# An antibody Fv against a Levilactobacillus DUF5626 protein

Our starting design was an antibody Fv, modelled with both chains resting against its target, a DUF5626 domain-containing protein from Levilactobacillus.

The target: MPTTASAASWHKGTPKALRGSWKRSYKQNGAKQTIHFKVTAKSIAEYRTGWASTNLTNVKYQKVSAGTYKLKGTYHNGNLTKKNSHMKIKKSHGKVTYKFSWSSSYSYLGWYHK

The starting design: VH: QVQLQESGPGLVKPSETLSLTCTVSGFSISNSYWHWVRQAPGKGLEWLGVIRVSRFIYYNTPFTSRLTISVDTSKNQFSLKLSSVTAADTAVYYCARRESNYFAHWGQGTLVTVSS VL: EIVLTQSPDFQSVTPKEKVTITCRASQSVDLGLHWYQQKPDQSPKLLIKHIDFLDSGIPSRFSGSGSGTDFTLTINSLEAEDAATYYCQQGYLFPITFGQGTKLEIK

Predicted structure:
């Protein structure tokens, strides 16, 4: 039985497949630093120790293709707020990567794992 | 209105300790990340380090053995000490408040000259 | 450490012309690329935050853009008061770093 994917409609919240706590680590000046990327039912957050958090709220999503999602919501970083902000997330081999997509020139920044 | 003002001696002898204080008004010192940035005459901006009281300190790599940043919450001030100075430490020193991940508020800067 | 390389180091420009300054990062810096203006004997002044967001009170002739590791500050119709040194700054990883600066002078 073929399954029809709804590529044209926006769903409230975040994709179930992306939910959880993801992280990416690196060394800087000999010290390990970790970037956290947390996806809940209703929001997305990214934070690094010593830096302001980034949050996307009022989230809606659309599945673009297998493992690829586009999302929109309200961006928050410190006092900066931007409605109608767009993000793309890829999931592959149990890892995720993401980018904001205010313009097509933004790049993915690396892979996050559980 | 958030205002930052650097103060301290403008002349320091080689091998001694450079000591500066940033006085903050219009904002509680306990509620932000506070930075020191310097600029040698005719040169670019060089980030020195950051503090958030009881939460976080990070020093730029060349300064890890010589730099101390501290906070006095009762005076709403944060301070810089740079030990064992040489002529290469001659610069205008700025204190700054980070908003998000950029510097929205800067002091006016104070020139410190290292000379015998 | 993330190195930011600006181009050009210096530019002599005519009023009303379009000016483009570039900043190249040694690795991607997410949304953490910002621009400052510094006039002689003054503190740096924030112009553009998060690549393309003008700070409050900054004239609309200033704009920013970026792609991956390449970022651009544009002044669409230069005014005499825009003569200054311009710096890019990354706020993605410690240590925080600045570009080496681009000095604009009026012809």
């Amino acid at each position: 039985m073929p399954t029809t994917a709804s590529a044209a409609s926006w769903h409230k919240g975040t994709p179930k497949a992306l939910r959880g706590s993801w992280k990416r680590s690196y060394k800087q000046n000999g010290a390990k630093q970790t970037i956290h990327f947390k996806v809940t039912a209703k929001s997305i957050a990214e934070y690094r120790t010593g830096w302001a958090s980034t949050n996307l709220t009022n989230v809606k999503y659309q599945k673009v293709s297998a493992g690829t999602y586009k999302l929109k919501g309200t961006y928050h970083n410190g006092n900066l707020t931007k409605k109608n902000s767009h993000m793309k997330i890829k999931k592959s081999h149990g890892k995720v990567t993401y980018k904001f997509s205010w313009s097509s020139s933004y790049s993915y920044l690396g892979w996050y794992h559980k | 209105q958030v205002q930052l003002q650097e103060s301290g001696p403008g002349l320091v002898k080689p091998s001694e300790t450079l000591s500066l204080t940033c006085t903050v008004s219009g904002f509680s010192i306990s509620n932000s990340y506070w930075h020191w940035v310097r600029q040698a005459p005719g040169k670019g901006l060089e980030w020195l380090g950051v503090i958030r009281v009881s939460r976080f300190i990070y020093y730029n790599t060349p300064f890890t053995s010589r730099l101390t940043i501290s906070v006095d919450t009762s005076k709403n001030q944060f301070s810089l000490k740079l030990s064992s100075v040489t002529a290469a430490d001659t610069a205008v020193y700025y204190c700054a408040r980070r908003e998000s991940n950029y510097f929205a508020h800067w002091g006016q800067g104070t020139l410190v000259t290292v000379s015998s | 450490e993330i190195v930011l390389t600006q181009s050009p180091d210096f530019q002599s420009v005519t009023p009303k012309e379009k000016v483009t300054i570039t900043c190249r990062a040694s690795q991607s810096v997410d949304l953490g690329l910002h621009w400052y203006q510094q006039k002689p004997d003054q503190s740096p002044k924030l112009l553009i935050k998060h690549i393309d967001f003008l700070d409050s009170g900054i004239p609309s002739r200033f704009s920013g853009s970026g792609s991956g590791t390449d970022f651009t500050l544009t002044i669409n119709s230069l005014e005499a008061e825009d003569a200054a040194t311009y710096y890019c700054q990354q706020g993605y990883l410690f240590p925080i770093t600045f570009g080496q600066g681009t000095k604009l002078e009026i012809k």

Every structure, and every verdict on whether binding rose, fell or held, came from computation rather than measurement. H: and L: mark heavy- and light-chain residues, numbered sequentially along each chain rather than by an antibody scheme; target residues carry no prefix.

At the outset, the target loop around G50 and W51 lay against H:Y33, H:F56, H:R98, H:N101, L:F94 and L:I96. In CDR-L3, L:Y92 touched I35 and R48, and L:L93 met Y26. CDR-H3 hydrogen-bonded to N77 and N79, while CDR-L2 covered L80 and K82. In CDR-L1, L:D30 sat near E46, and L:L31 leaned on Y75 and W102. Each new design was made from, and compared with, the best so far, the incumbent.

Design 1. H:I57K + L:Y92F seemingly had higher predicted affinity than the start, and became the incumbent. Position H:57, in CDR-H2, made no lasting contact either way. Without its hydroxyl, L:F92 kept its packing and backbone hydrogen bond with R48 but left I35, and L:L31 left W102. These contacts did not explain the gain, and neither substitution could be credited alone.

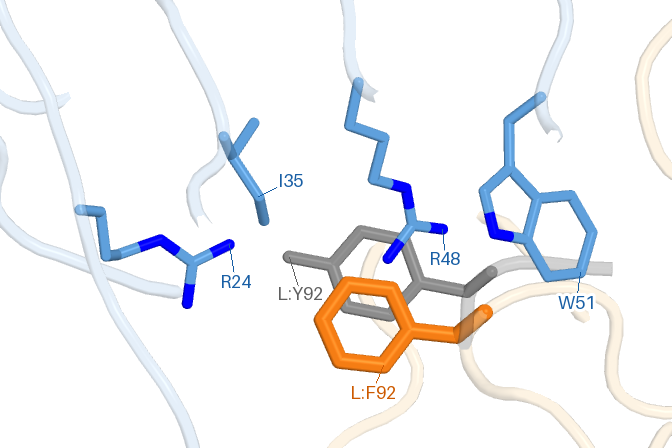
L:Y92F is shown with the old side chain gray, the new one orange, and target residues R24, I35, R48 and W51 blue. These views use one predicted model apiece and draw its polar contacts as dashes; the description keeps to bonds found in a majority of the models.

Design 2. For H:S100Q + L:L31M, the direction of predicted binding was downward, so the incumbent stayed. The longer glutamine in CDR-H3 bonded to the backbone of N77 and reached G78, while the methionine traded F100 and Y106 for W102. The Fv shifted, gaining a backbone bond between L:G68 and W102 and losing the one from H:E99 to N79. Either longer side chain may have disturbed the fit.

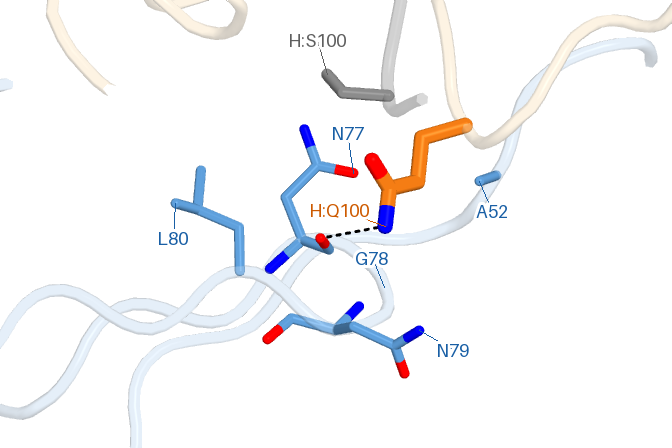
H:S100Q is shown beside target residues N77, G78 and N79.

Design 3. With H:K57T + H:Y58V + L:F92Y, recognition was predicted to improve, and all were carried forward. Position H:57 remained uninvolved, and the valine gave up the hydrogen bond from H:Y58 to N29. The restored L:Y92 kept hold of R48, hydrogen-bonded to R24 and touched L109, while framework residue L:S67 met Y106. The hydroxyl plausibly helped, though this design did not isolate it.

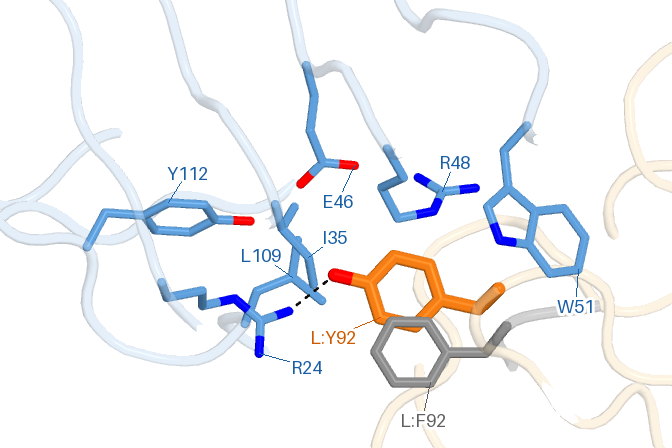
L:F92Y is shown among target residues R24, E46, R48 and L109.

Design 4. H:Y59E appeared, in the prediction, to have far lower affinity than the incumbent, and was dropped. This CDR-H2 tyrosine had only grazed N29, whereas the glutamate made a backbone hydrogen bond to it. The contacts left so large a loss unexplained; perhaps the ring supported the antibody's own structure, or the charge was unwelcome.

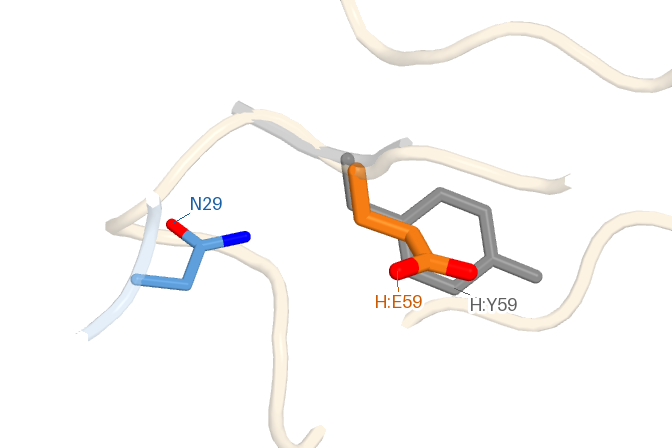
H:Y59E is shown next to target residue N29.

Design 5. L:D30N sent predicted binding upward and joined the incumbent. The aspartate had rested on F100 and L109; the asparagine kept L109 and hydrogen-bonded to Y98, and L:Y92 gained a bond to E46. Recall that the aspartate had started out near E46, another acid. A neutral amide of similar size probably eased that repulsion while supplying a hydrogen-bond donor.

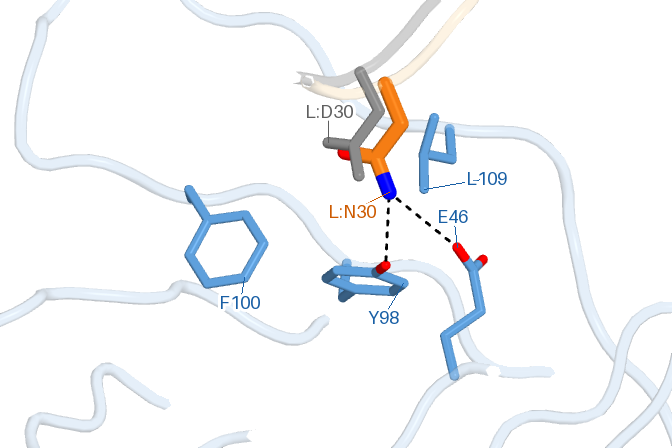
L:D30N is shown with target residues E46, Y98, F100 and L109.

Design 6. Once L:F94Y was made, modelled recognition deteriorated, so the phenylalanine stayed. It had lain against G50 and W51. The tyrosine touched Q28 and W51 and bonded to the G50 backbone, but H:N101 lost its bond to the A52 backbone, and L:Y92 its bond to E46. Accommodating the new hydroxyl apparently cost more elsewhere than it earned.

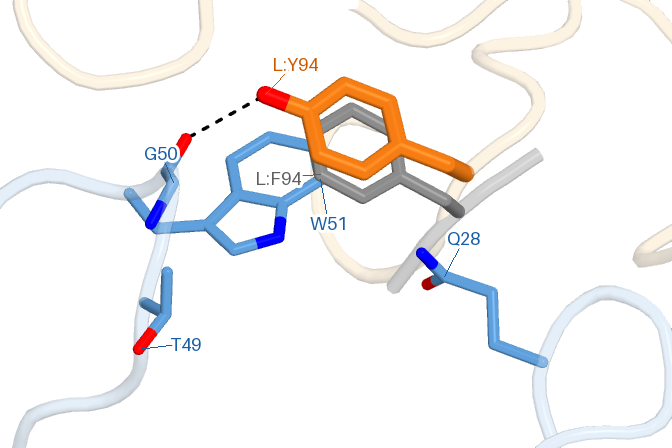
L:F94Y is shown against target residues Q28, G50 and W51.

Design 7. H:Y33L seemed about equal to the incumbent in computed affinity, and was not adopted. The CDR-H1 tyrosine had touched G50; the leucine found no stable partner, and H:F56 slipped off T49. Those contacts presumably contributed little.

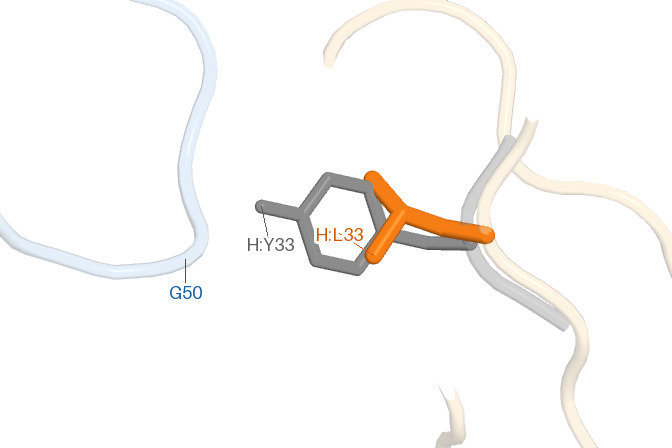
H:Y33L is shown near target residue G50.

Design 8. For L:I51T + L:G91L, predicted binding pointed downward, and the pair was set aside. In CDR-L2, the smaller threonine lost the isoleucine's contact with Y106. In CDR-L3, where glycine had only brushed R48 and W51, leucine pressed on W51 and bonded to it through the backbone. New contacts appeared elsewhere, but H:R98 left W51, H:E99 left N79 and L:L31 left W102. Crowding around W51 was one possible cause.

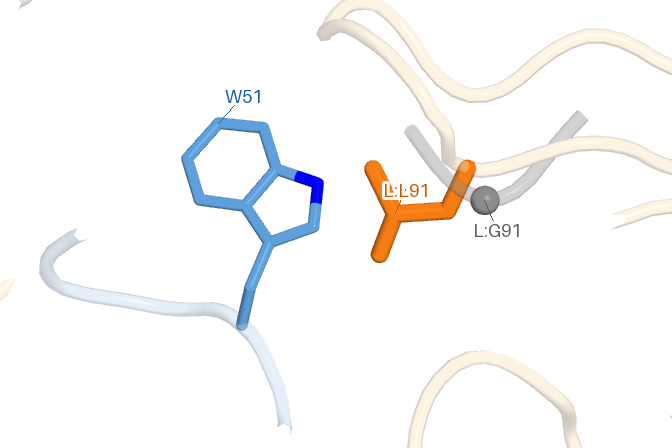
L:G91L is shown alongside target residue W51.

Design 9. With L:L31R, recognition was expected to improve, and the arginine was kept. The leucine had touched Y75, F100, W102 and Y106; the arginine retained only Y75 and F100. Links from H:E99 to N79, L:I51 to Y106 and L:S67 to S105 also went. These losses hardly explained a gain, although a positive side chain can interact favorably with aromatic rings, which may have mattered here.

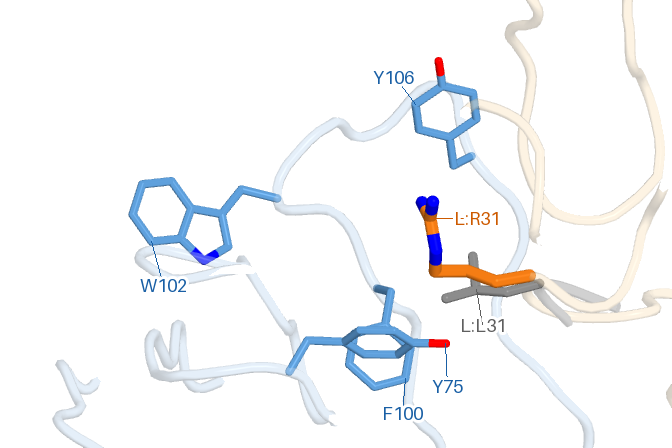
L:L31R is shown among target residues Y75, F100, W102 and Y106.

Design 10. H:R98E + L:G91V + L:Y92T came out far below the incumbent in predicted affinity, and was discarded. Beforehand, H:R98 had held G50 and W51, the L:G91 backbone had bonded to R48, and L:Y92 had engaged R24, E46, R48 and L109. Afterwards, the Fv could not be placed reliably. The charge reversal, the added bulk or the missing ring could each have contributed.

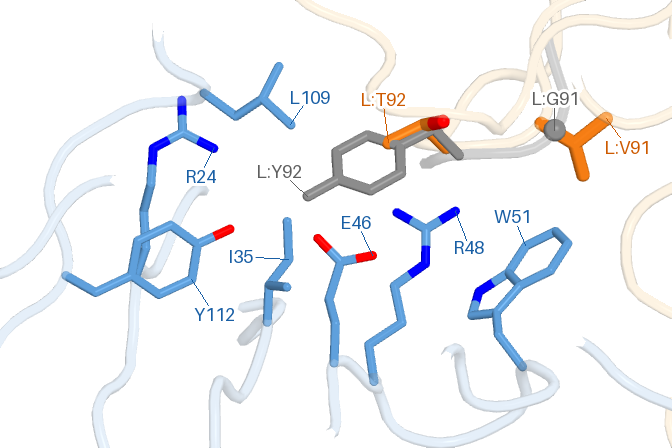
L:G91V + L:Y92T is shown with target residues R24, E46, R48 and W51.

Design 11. L:Y92G + L:F94M took predicted binding steeply downward, leaving the incumbent in place. This removed both the tyrosine reaching R24 and E46 and the phenylalanine covering Q28, G50 and W51. No trustworthy arrangement emerged from which to read new contacts. CDR-L3 may have lost too much of its aromatic surface.

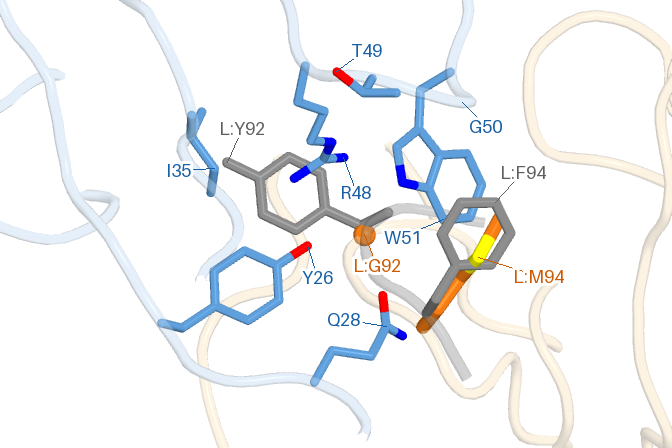
L:Y92G + L:F94M is shown with target residues Q28, R48, G50 and W51.

Design 12. When H:E99F + L:Y92T was made, modelled recognition deteriorated sharply, and neither was kept. The CDR-H3 phenylalanine reached G78 and N79, where the glutamate had no longer held a steady contact. The threonine, however, retained only the backbone bond to R48. H:N101 also lost A52, L:N30 lost Y98 and L:R31 lost F100. Threonine was probably too short to do the tyrosine's work, though it was not tested alone.

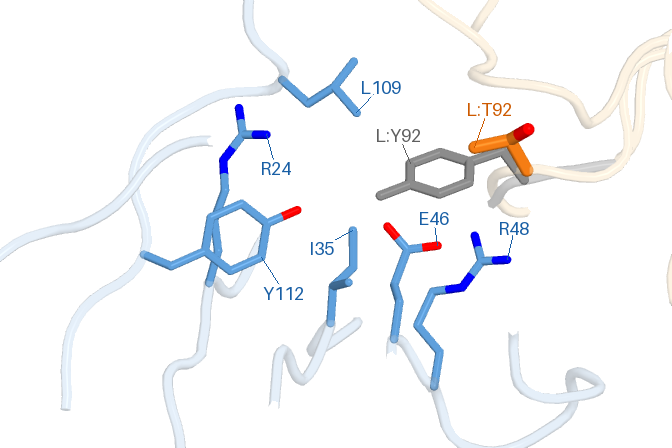
L:Y92T is shown beside target residues R24, E46, R48 and L109.

Design 13. L:Y92F, this time alone, seemingly lowered predicted affinity, so the tyrosine remained. Phenylalanine preserved the L109 contact and the backbone bond to R48, but could not hydrogen-bond to R24 or E46. The Fv moved: L:F94 gained a backbone bond to Q28, while L:N30 lost Y98 and L109 and L:R31 lost F100. This suggested that the hydroxyl mattered. In design 1, the same substitution had come with a partner, and the tyrosine had not yet formed those bonds.

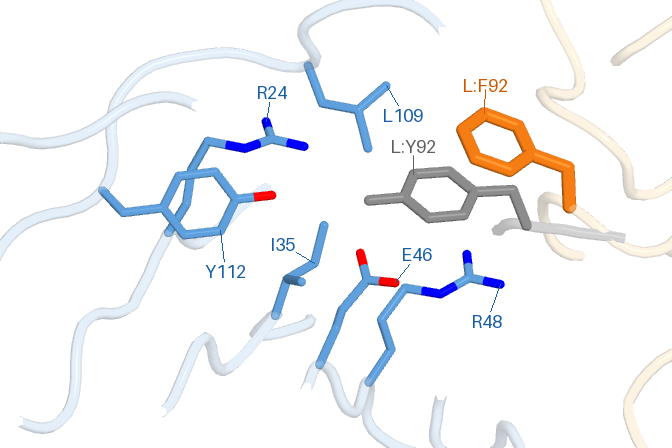
L:Y92F is shown among target residues R24, E46, R48 and L109.

Design 14. For L:N30M + L:L93I, the predicted direction of binding was strongly downward, and the incumbent stood. Methionine touched Y98 and F100 but gave up the Y98 hydrogen bond and the L109 contact. Isoleucine kept Y26 but lost I35, and L:Y92 stopped packing against E46. Lost polarity, altered branching or both could have been responsible.

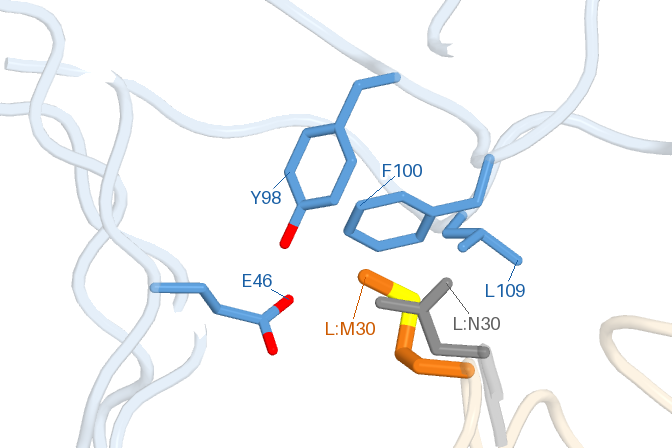
L:N30M is shown near target residues E46, Y98, F100 and L109.

Design 15. With H:F56Y + L:Y92R, recognition was predicted to deteriorate greatly, and the pair was rejected. The CDR-H2 tyrosine kept T49 and G50 and added a bond to the T49 backbone. The arginine formed a salt bridge with E46 and a bond to Y112, but lost R24 and brought its positive charge close to R48. Contacts elsewhere with A52, Y98 and F100 disappeared. Repulsion may have outweighed the salt bridge, although neither substitution was isolated.

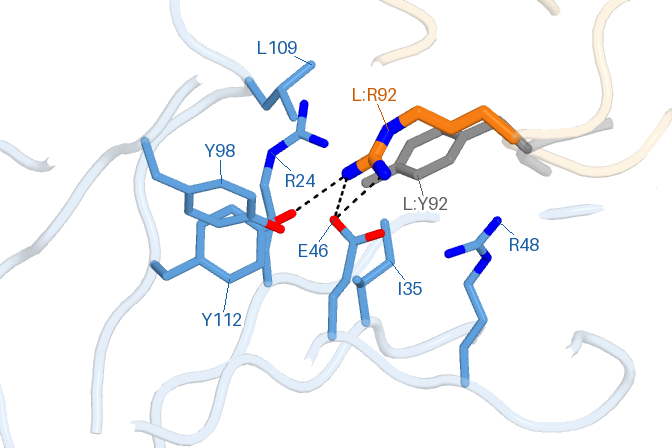
L:Y92R is shown with target residues R24, E46, R48 and Y112.

The best overall was therefore design 9, carrying H:I57T + H:Y58V + L:D30N + L:L31R. Its predicted binding was far better than that of the start, and its interface was modelled with confidence.

The final design: VH: QVQLQESGPGLVKPSETLSLTCTVSGFSISNSYWHWVRQAPGKGLEWLGVIRVSRFTVYNTPFTSRLTISVDTSKNQFSLKLSSVTAADTAVYYCARRESNYFAHWGQGTLVTVSS VL: EIVLTQSPDFQSVTPKEKVTITCRASQSVNRGLHWYQQKPDQSPKLLIKHIDFLDSGIPSRFSGSGSGTDFTLTINSLEAEDAATYYCQQGYLFPITFGQGTKLEIK

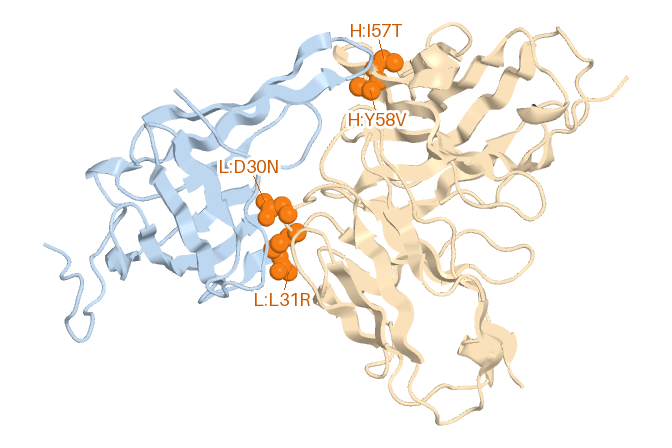
The whole final complex is shown with the target pale blue, the binder pale orange, and side chains that differ from the start as orange spheres.

So what did this target want from a binder? The predictions favored tyrosine at L:92, with a ring to lie against R48 and L109 and a neutral hydroxyl to serve the oppositely charged R24 and E46. They favored a neutral amide over an acid at L:30, bonding to Y98, and arginine over leucine at L:31, against Y75 and F100. Over G50 and W51, they preferred phenylalanine to tyrosine at L:94. H:R98, L:G91 and L:L93 also carried the interface, though the case for keeping them rested on combined substitutions, while H:33 tolerated leucine.

The predictions argued against glutamate at H:59 and, less directly, against bulk at L:91, methionine at L:30, and a small or positive side chain at L:92. Above all, they tended to disfavor a new local contact that came at the expense of the hydrogen bonds around L:Y92 and L:N30.